Side-chain requirements of a minibinder for a bacterial eL8/eL30/eS12/Gadd45 domain protein

A phenylalanine projects from one helix of the target, a bacterial ribosomal protein eL8/eL30/eS12/Gadd45 domain-containing protein, with lysines nearby on either side. The binder is a three-helix miniprotein of 63 residues. Every structure and outcome described here is computed, and none has been measured.

Target sequence: MYGKEIHTVNLDIKTETLVGFALKAGQVVRGFDAVRHAAERNSLSLILIKEEISENSEQKLKRTLKNMNIPICKIKKNRDWKLTWGIETHKILGILKGNLGSSIVKNINAGV

Starting binder sequence: MISEEFREEFANLGAEALDRGDERVERAARRFYRRLSELEEAGDEEGMNEALLEFKEEVEENR

Predicted starting complex, target first:
Amino acid sequence: MYGKEIHTVNLDIKTETLVGFALKAGQVVRGFDAVRHAAERNSLSLILIKEEISENSEQKLKRTLKNMNIPICKIKKNRDWKLTWGIETHKILGILKGNLGSSIVKNINAGV
Amino acid sequence: MISEEFREEFANLGAEALDRGDERVERAARRFYRRLSELEEAGDEEGMNEALLEFKEEVEENR
Repeated sequence: MYGKEIHTVNLDIKTETLVGFALKAGQVVRGFDAVRHAAERNSLSLILIKEEISENSEQKLKRTLKNMNIPICKIKKNRDWKLTWGIETHKILGILKGNLGSSIVKNINAGV
Repeated sequence: MISEEFREEFANLGAEALDRGDERVERAARRFYRRLSELEEAGDEEGMNEALLEFKEEVEENR
């Protein structure tokens, strides 16, 4: 299974802000179907999921993306996506390829 | 409401500002993000353009 273990991260304020910029720039897709479509077109730098996503939803995502080399990170539930980014119902985000996407990936990797 | 040119400009400025490692510029980026969110909710397009120009000036002054 590609991506055998999804690591949980806590975003620092800089990375949180980069995601915010990406959202307002139209460089983020939301929800499973949009993420699948963008992944199929090789348009994603990164996938973010809420830590509290159900096991069934997480396994469905892994299965759908098994042949693709896209990083997936869980975001600790101590972050309120509505307060932070205005995202009310979605538990899955896809960050599109671009300068902001590259910066987000770089900053997450540096915070290991 | 926000033009594609506007989005591209602030995306590039945001990436530059937040990757620079300068605390003053990073604070300006966070302030701009919050300000832009407020103006967008209020429908104040002139304010959004003014905020972007101010942010751009702050990024350029601290290069």

That phenylalanine, target Phe21, is initially surrounded by side chains from all three binder helices. Target Lys14 and Lys24 form flanking salt bridges, and the binder's first helix also reaches the target segment from Asn99 to Asn107. Each candidate carries one binder mutation and is compared with the baseline, the best design so far.

The mutation p.Leu18Val, in the first helix, is predicted to be damaging. Binder Leu18 lies against target Lys14, Thr17, Leu18 and Phe21. Valine keeps the first three but misses the ring, while binder Glu26 gains packing against Lys14. The shorter side chain probably fills this space less well.

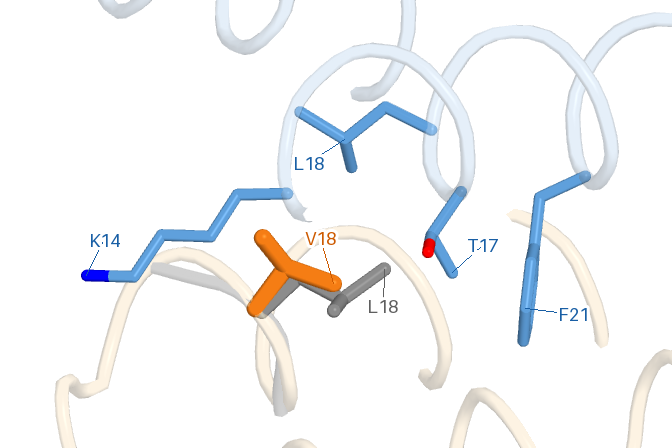
The p.Leu18Val site with target Lys14, Thr17, Leu18 and Phe21; in all close-ups the old side chain is gray, the new one orange and target residues blue. Each close-up shows one of several predicted models, with close polar atoms joined by dashes; the discussion ignores those that don't recur across predictions.

In the second helix, p.Ala29Asn is predicted to be severely damaging. The alanine methyl group rests on target Phe21, whereas the asparagine candidate has no reliable placement on the target. A larger side chain plausibly has no room beside the ring.

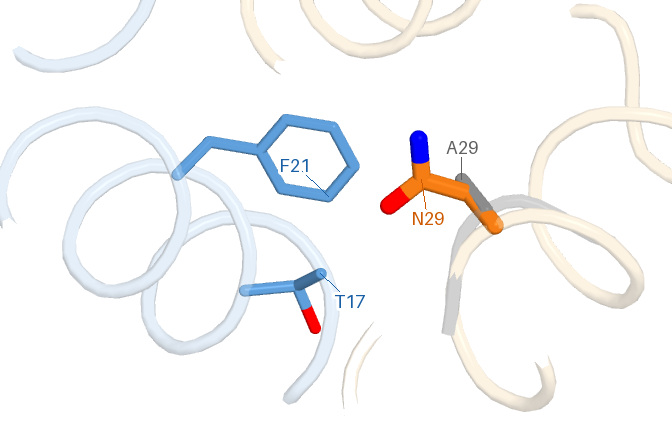
The p.Ala29Asn candidate laid onto the baseline's pose, with target Thr17 and Phe21.

The third-helix mutation p.Phe55Tyr is predicted to be highly damaging. Binder Phe55 meets target Phe21, and adding one hydroxyl leaves the complex without a dependable model. The polar group may be hard to bury among nonpolar neighbours.

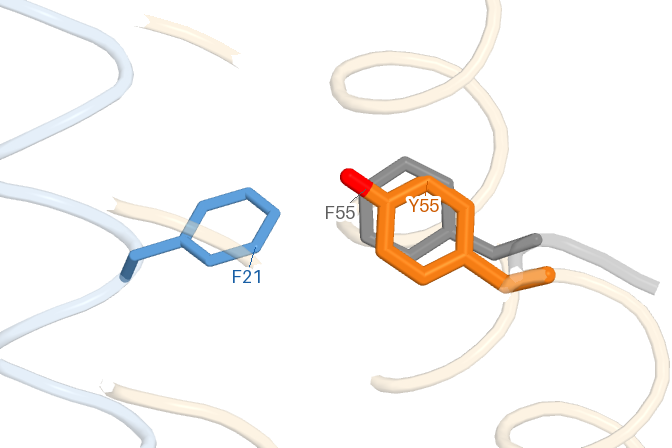
Binder p.Phe55Tyr beside target Phe21.

For p.Phe32Leu, in the second helix, the change is predicted to be advantageous, and this candidate becomes the baseline. Leucine touches target Phe21 as phenylalanine did. Binder Tyr33 and Phe55 lose contact with that ring, however, and binder Asp19 loses its hydrogen bond to target Asn107. These losses do not explain the gain, though a smaller hydrophobic residue may ease crowding.

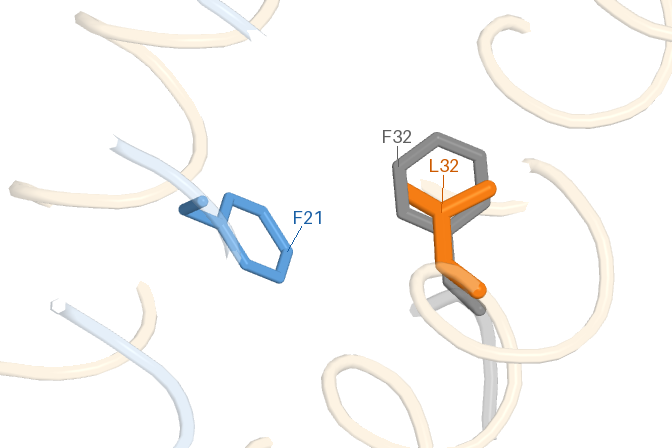
Position 32 of the binder, showing p.Phe32Leu and target Phe21.

With p.Ala29Ile, the effect is predicted to be severely damaging. Where alanine sat against target Phe21, isoleucine yields no credible bound arrangement. Since polar and hydrophobic replacements both fare badly, size is the likely constraint.

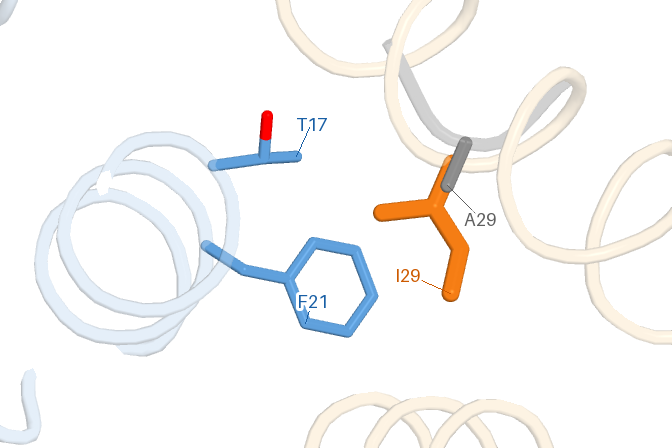
Binder p.Ala29Ile near target Thr17 and Phe21.

Returning to the first helix, p.Phe10Met is predicted to be advantageous and joins Leu32 in the baseline. Methionine keeps the contacts with target Phe21, Lys24 and Ala25, and binder Phe55 again reaches Phe21. A flexible, unbranched chain may follow this surface more closely than a rigid ring does.

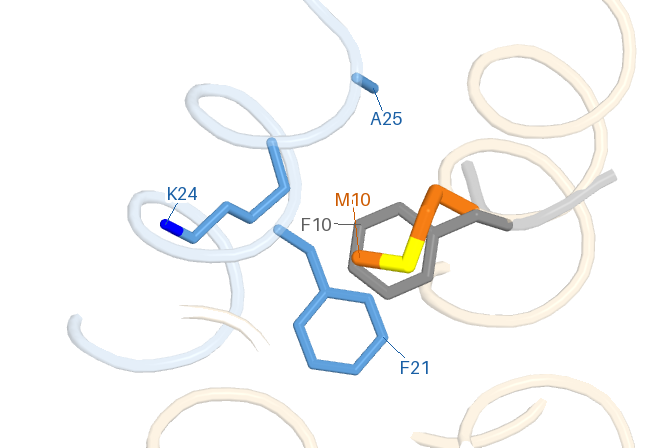
The p.Phe10Met site with target Phe21, Lys24 and Ala25.

The candidate carrying p.Leu18Phe is predicted to be tolerated, with no real gain, so leucine stays. Phenylalanine covers target Lys14, Thr17 and Leu18 but not Phe21, and binder Ala15 loses target Leu100. Valine also missed Phe21 and fared worse, which suggests that sufficient hydrophobic bulk matters more than that particular contact.

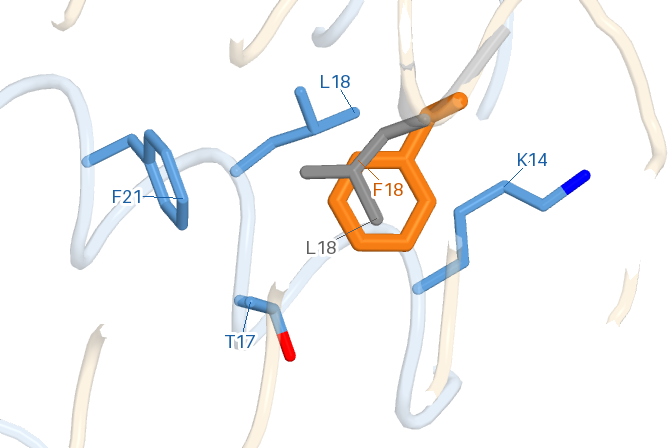
Binder p.Leu18Phe among target Lys14, Thr17, Leu18 and Phe21.

In the second helix, p.Tyr33Gln is predicted to be strongly damaging. Tyrosine spans target Gly20 and Lys24, but glutamine retains only Gly20, and binder Ser37 loses its hydrogen bond to Lys24. The broad ring probably supports the lysine's hydrocarbon stem and helps to position its charged tip.

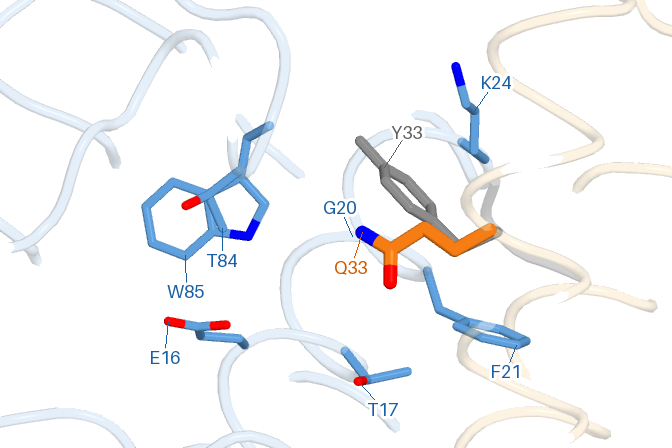
The p.Tyr33Gln site with target residues including Gly20, Phe21, Lys24 and Thr84.

The mutation p.Phe55Met is predicted to be damaging. Unlike phenylalanine, which touches target Phe21, methionine makes no consistent contact with the target. Binder Ala29 loses Phe21, and binder Glu26 no longer packs against target Lys14. Binder Tyr33 gains target Thr17, Phe21 and a hydrogen bond to the Thr84 backbone, evidently without compensating. Together with the tyrosine result, this suggests that a wholly nonpolar ring best organizes the surrounding side chains.

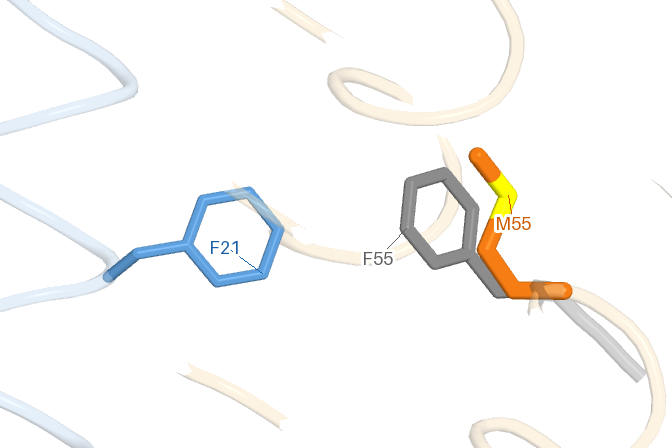
Binder p.Phe55Met and target Phe21.

At position 30 of the second helix, p.Arg30Asn is predicted to be highly damaging. Arginine lies along target Ile13 and Thr17. Asparagine keeps Ile13 but trades packing against Thr17 for a hydrogen bond. Elsewhere, binder Tyr33 bonds to the target Thr84 backbone and binder Phe55 leaves target Phe21. The new hydrogen bonds apparently cannot replace the long arginine side chain.

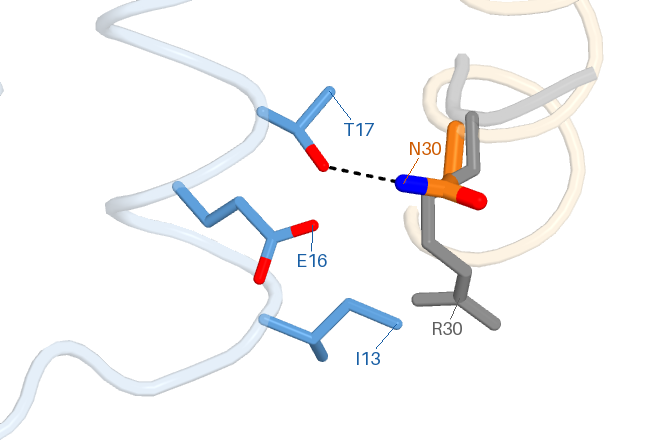
The p.Arg30Asn site with target Ile13, Glu16 and Thr17.

The first-helix mutation p.Ala11Ser is predicted to be tolerated, leaving the baseline unchanged. Serine preserves alanine's contact with target Leu100 and adds a hydrogen bond to Gln27 in a target loop. That bond may merely repay the cost of taking the hydroxyl out of water.

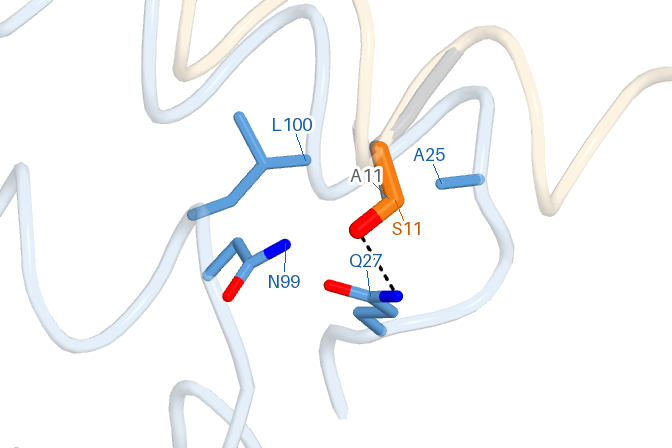
Binder p.Ala11Ser with target Ala25, Gln27, Asn99 and Leu100.

One residue earlier, p.Met10Leu is predicted to be severely damaging. Methionine bridges target Phe21, Lys24 and Ala25, whereas the leucine candidate cannot be placed with confidence. Hydrophobicity alone thus seems insufficient. Both methionine and phenylalanine reach farther than leucine, whose forked tip may also fit poorly.

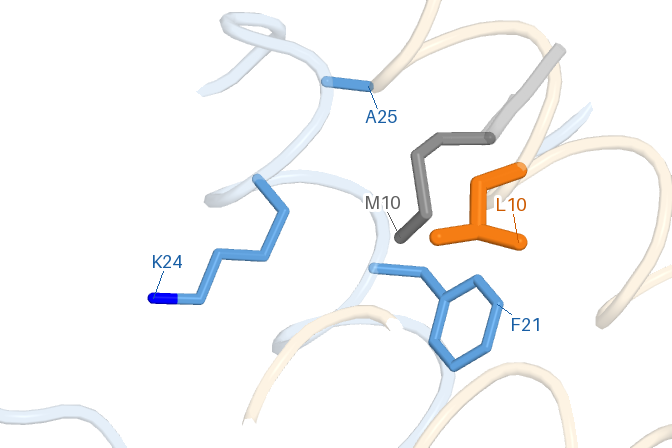
The p.Met10Leu candidate superimposed on the baseline's pose, with target Phe21, Lys24 and Ala25.

Also in the first helix, p.Gly14Ala is predicted to be tolerated but is not retained. Glycine only grazes target Leu18, Phe21 and Leu100. The added methyl packs against Phe21, as binder Tyr33 now does, but binder Ala29 and Phe55 lose the ring and binder Glu26 loses its packing against target Lys14. Contact appears to be redistributed without net benefit.

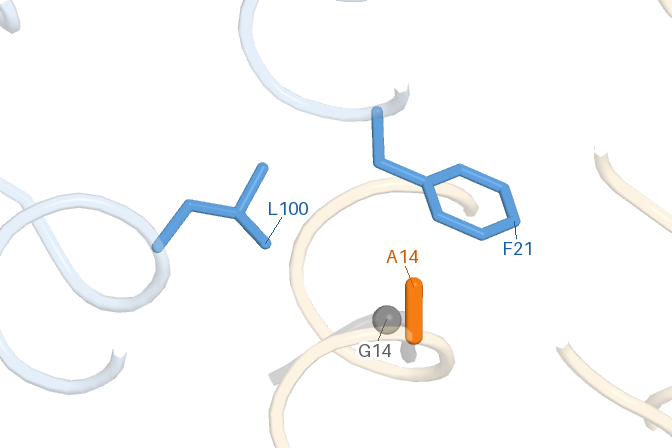
Binder p.Gly14Ala near target Phe21 and Leu100.

For p.Leu32Pro, the effect is predicted to be strongly damaging. Leucine's contact with target Phe21 gives way to an unresolved binding arrangement. Proline lacks the backbone amide hydrogen that a helix needs, so it probably distorts the second helix, which carries much of the interface.

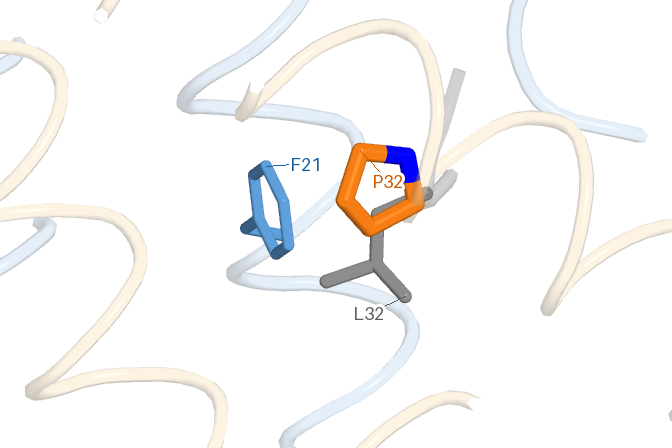
The p.Leu32Pro site beside target Phe21.

The mutation p.Leu18Arg is predicted to be highly damaging. The leucine touching target Lys14, Thr17, Leu18 and Phe21 is replaced, and no trustworthy complex emerges. Arginine would bring a positive charge into a largely nonpolar patch beside Lys14, a likely reason why it fails where phenylalanine is accepted.

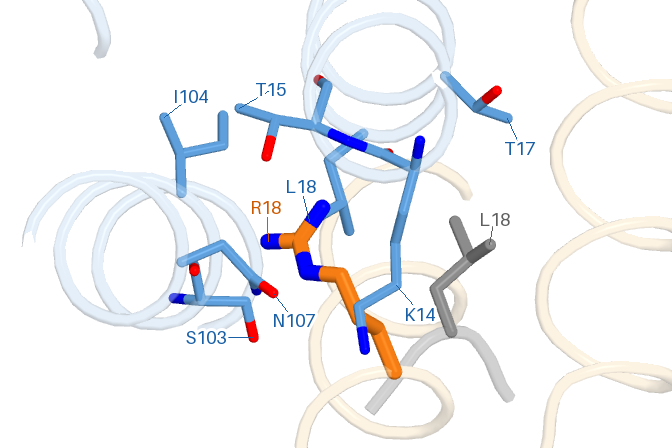
The p.Leu18Arg candidate overlaid on the baseline's pose, with target residues including Lys14, Thr17, Leu18 and Asn107.

Farther along the second helix, p.Glu40Arg is predicted to be severely damaging. Glutamate forms a salt bridge with target Lys24, while the arginine candidate has no convincing position on the target. Reversing the charge presumably turns attraction into repulsion.

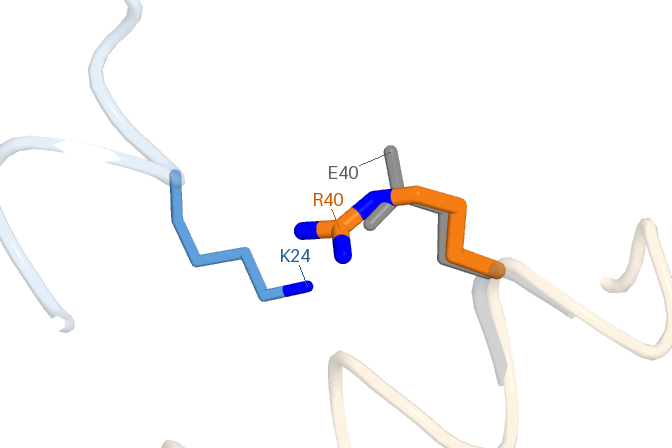
The p.Glu40Arg candidate placed on the baseline's pose, with target Lys24.

In the same helix, p.Glu26Ala is predicted to be strongly damaging. Glutamate both packs against target Lys14 and pairs with its charge. Alanine keeps no stable target contact, and binder Arg30 loses target Thr17. The salt bridge probably secures this end of the helix.

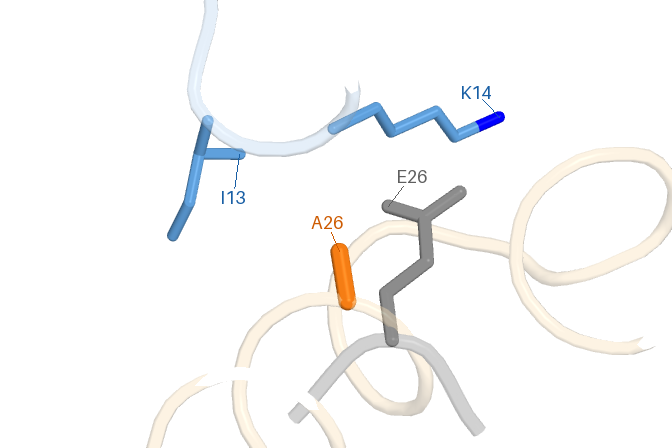
Binder p.Glu26Ala with target Ile13 and Lys14.

The best design overall is p.Phe10Met + p.Phe32Leu. It is predicted to be far better than the starting binder, and its interface is modelled with confidence.

Final binder sequence: MISEEFREEMANLGAEALDRGDERVERAARRLYRRLSELEEAGDEEGMNEALLEFKEEVEENR

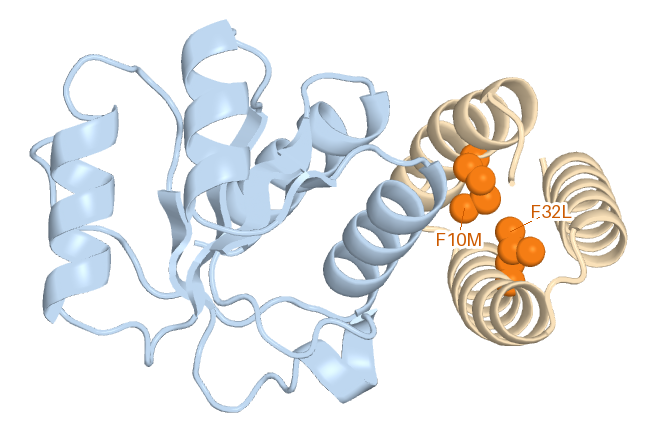
The final complex, with the target pale blue, the binder pale orange and the side chains that differ from the start as orange spheres.

The predictions favor a closely fitted nonpolar enclosure for target Phe21: methionine at binder position 10, leucine at 32, phenylalanine at 55 and a small alanine at 29. Binder position 18 needs a sizeable hydrophobic residue, either leucine or phenylalanine. On the flanks, the models favor binder Glu26 opposite target Lys14, Glu40 and the Tyr33 ring at target Lys24, and the long Arg30 across target Ile13 and Thr17. Binder positions 11 and 14 accept serine and alanine, respectively, without evident gain.

The predictions argue against enlarging binder position 29, placing leucine at 10, valine or arginine at 18, or tyrosine or methionine at 55. They also disfavor short amides at 30 and 33, proline within the second helix, and loss or reversal of the acidic charges. Added hydrogen bonds bring no predicted improvement in these candidates, whereas both advantageous mutations exchange an aromatic ring beside target Phe21 for a smaller hydrophobic side chain.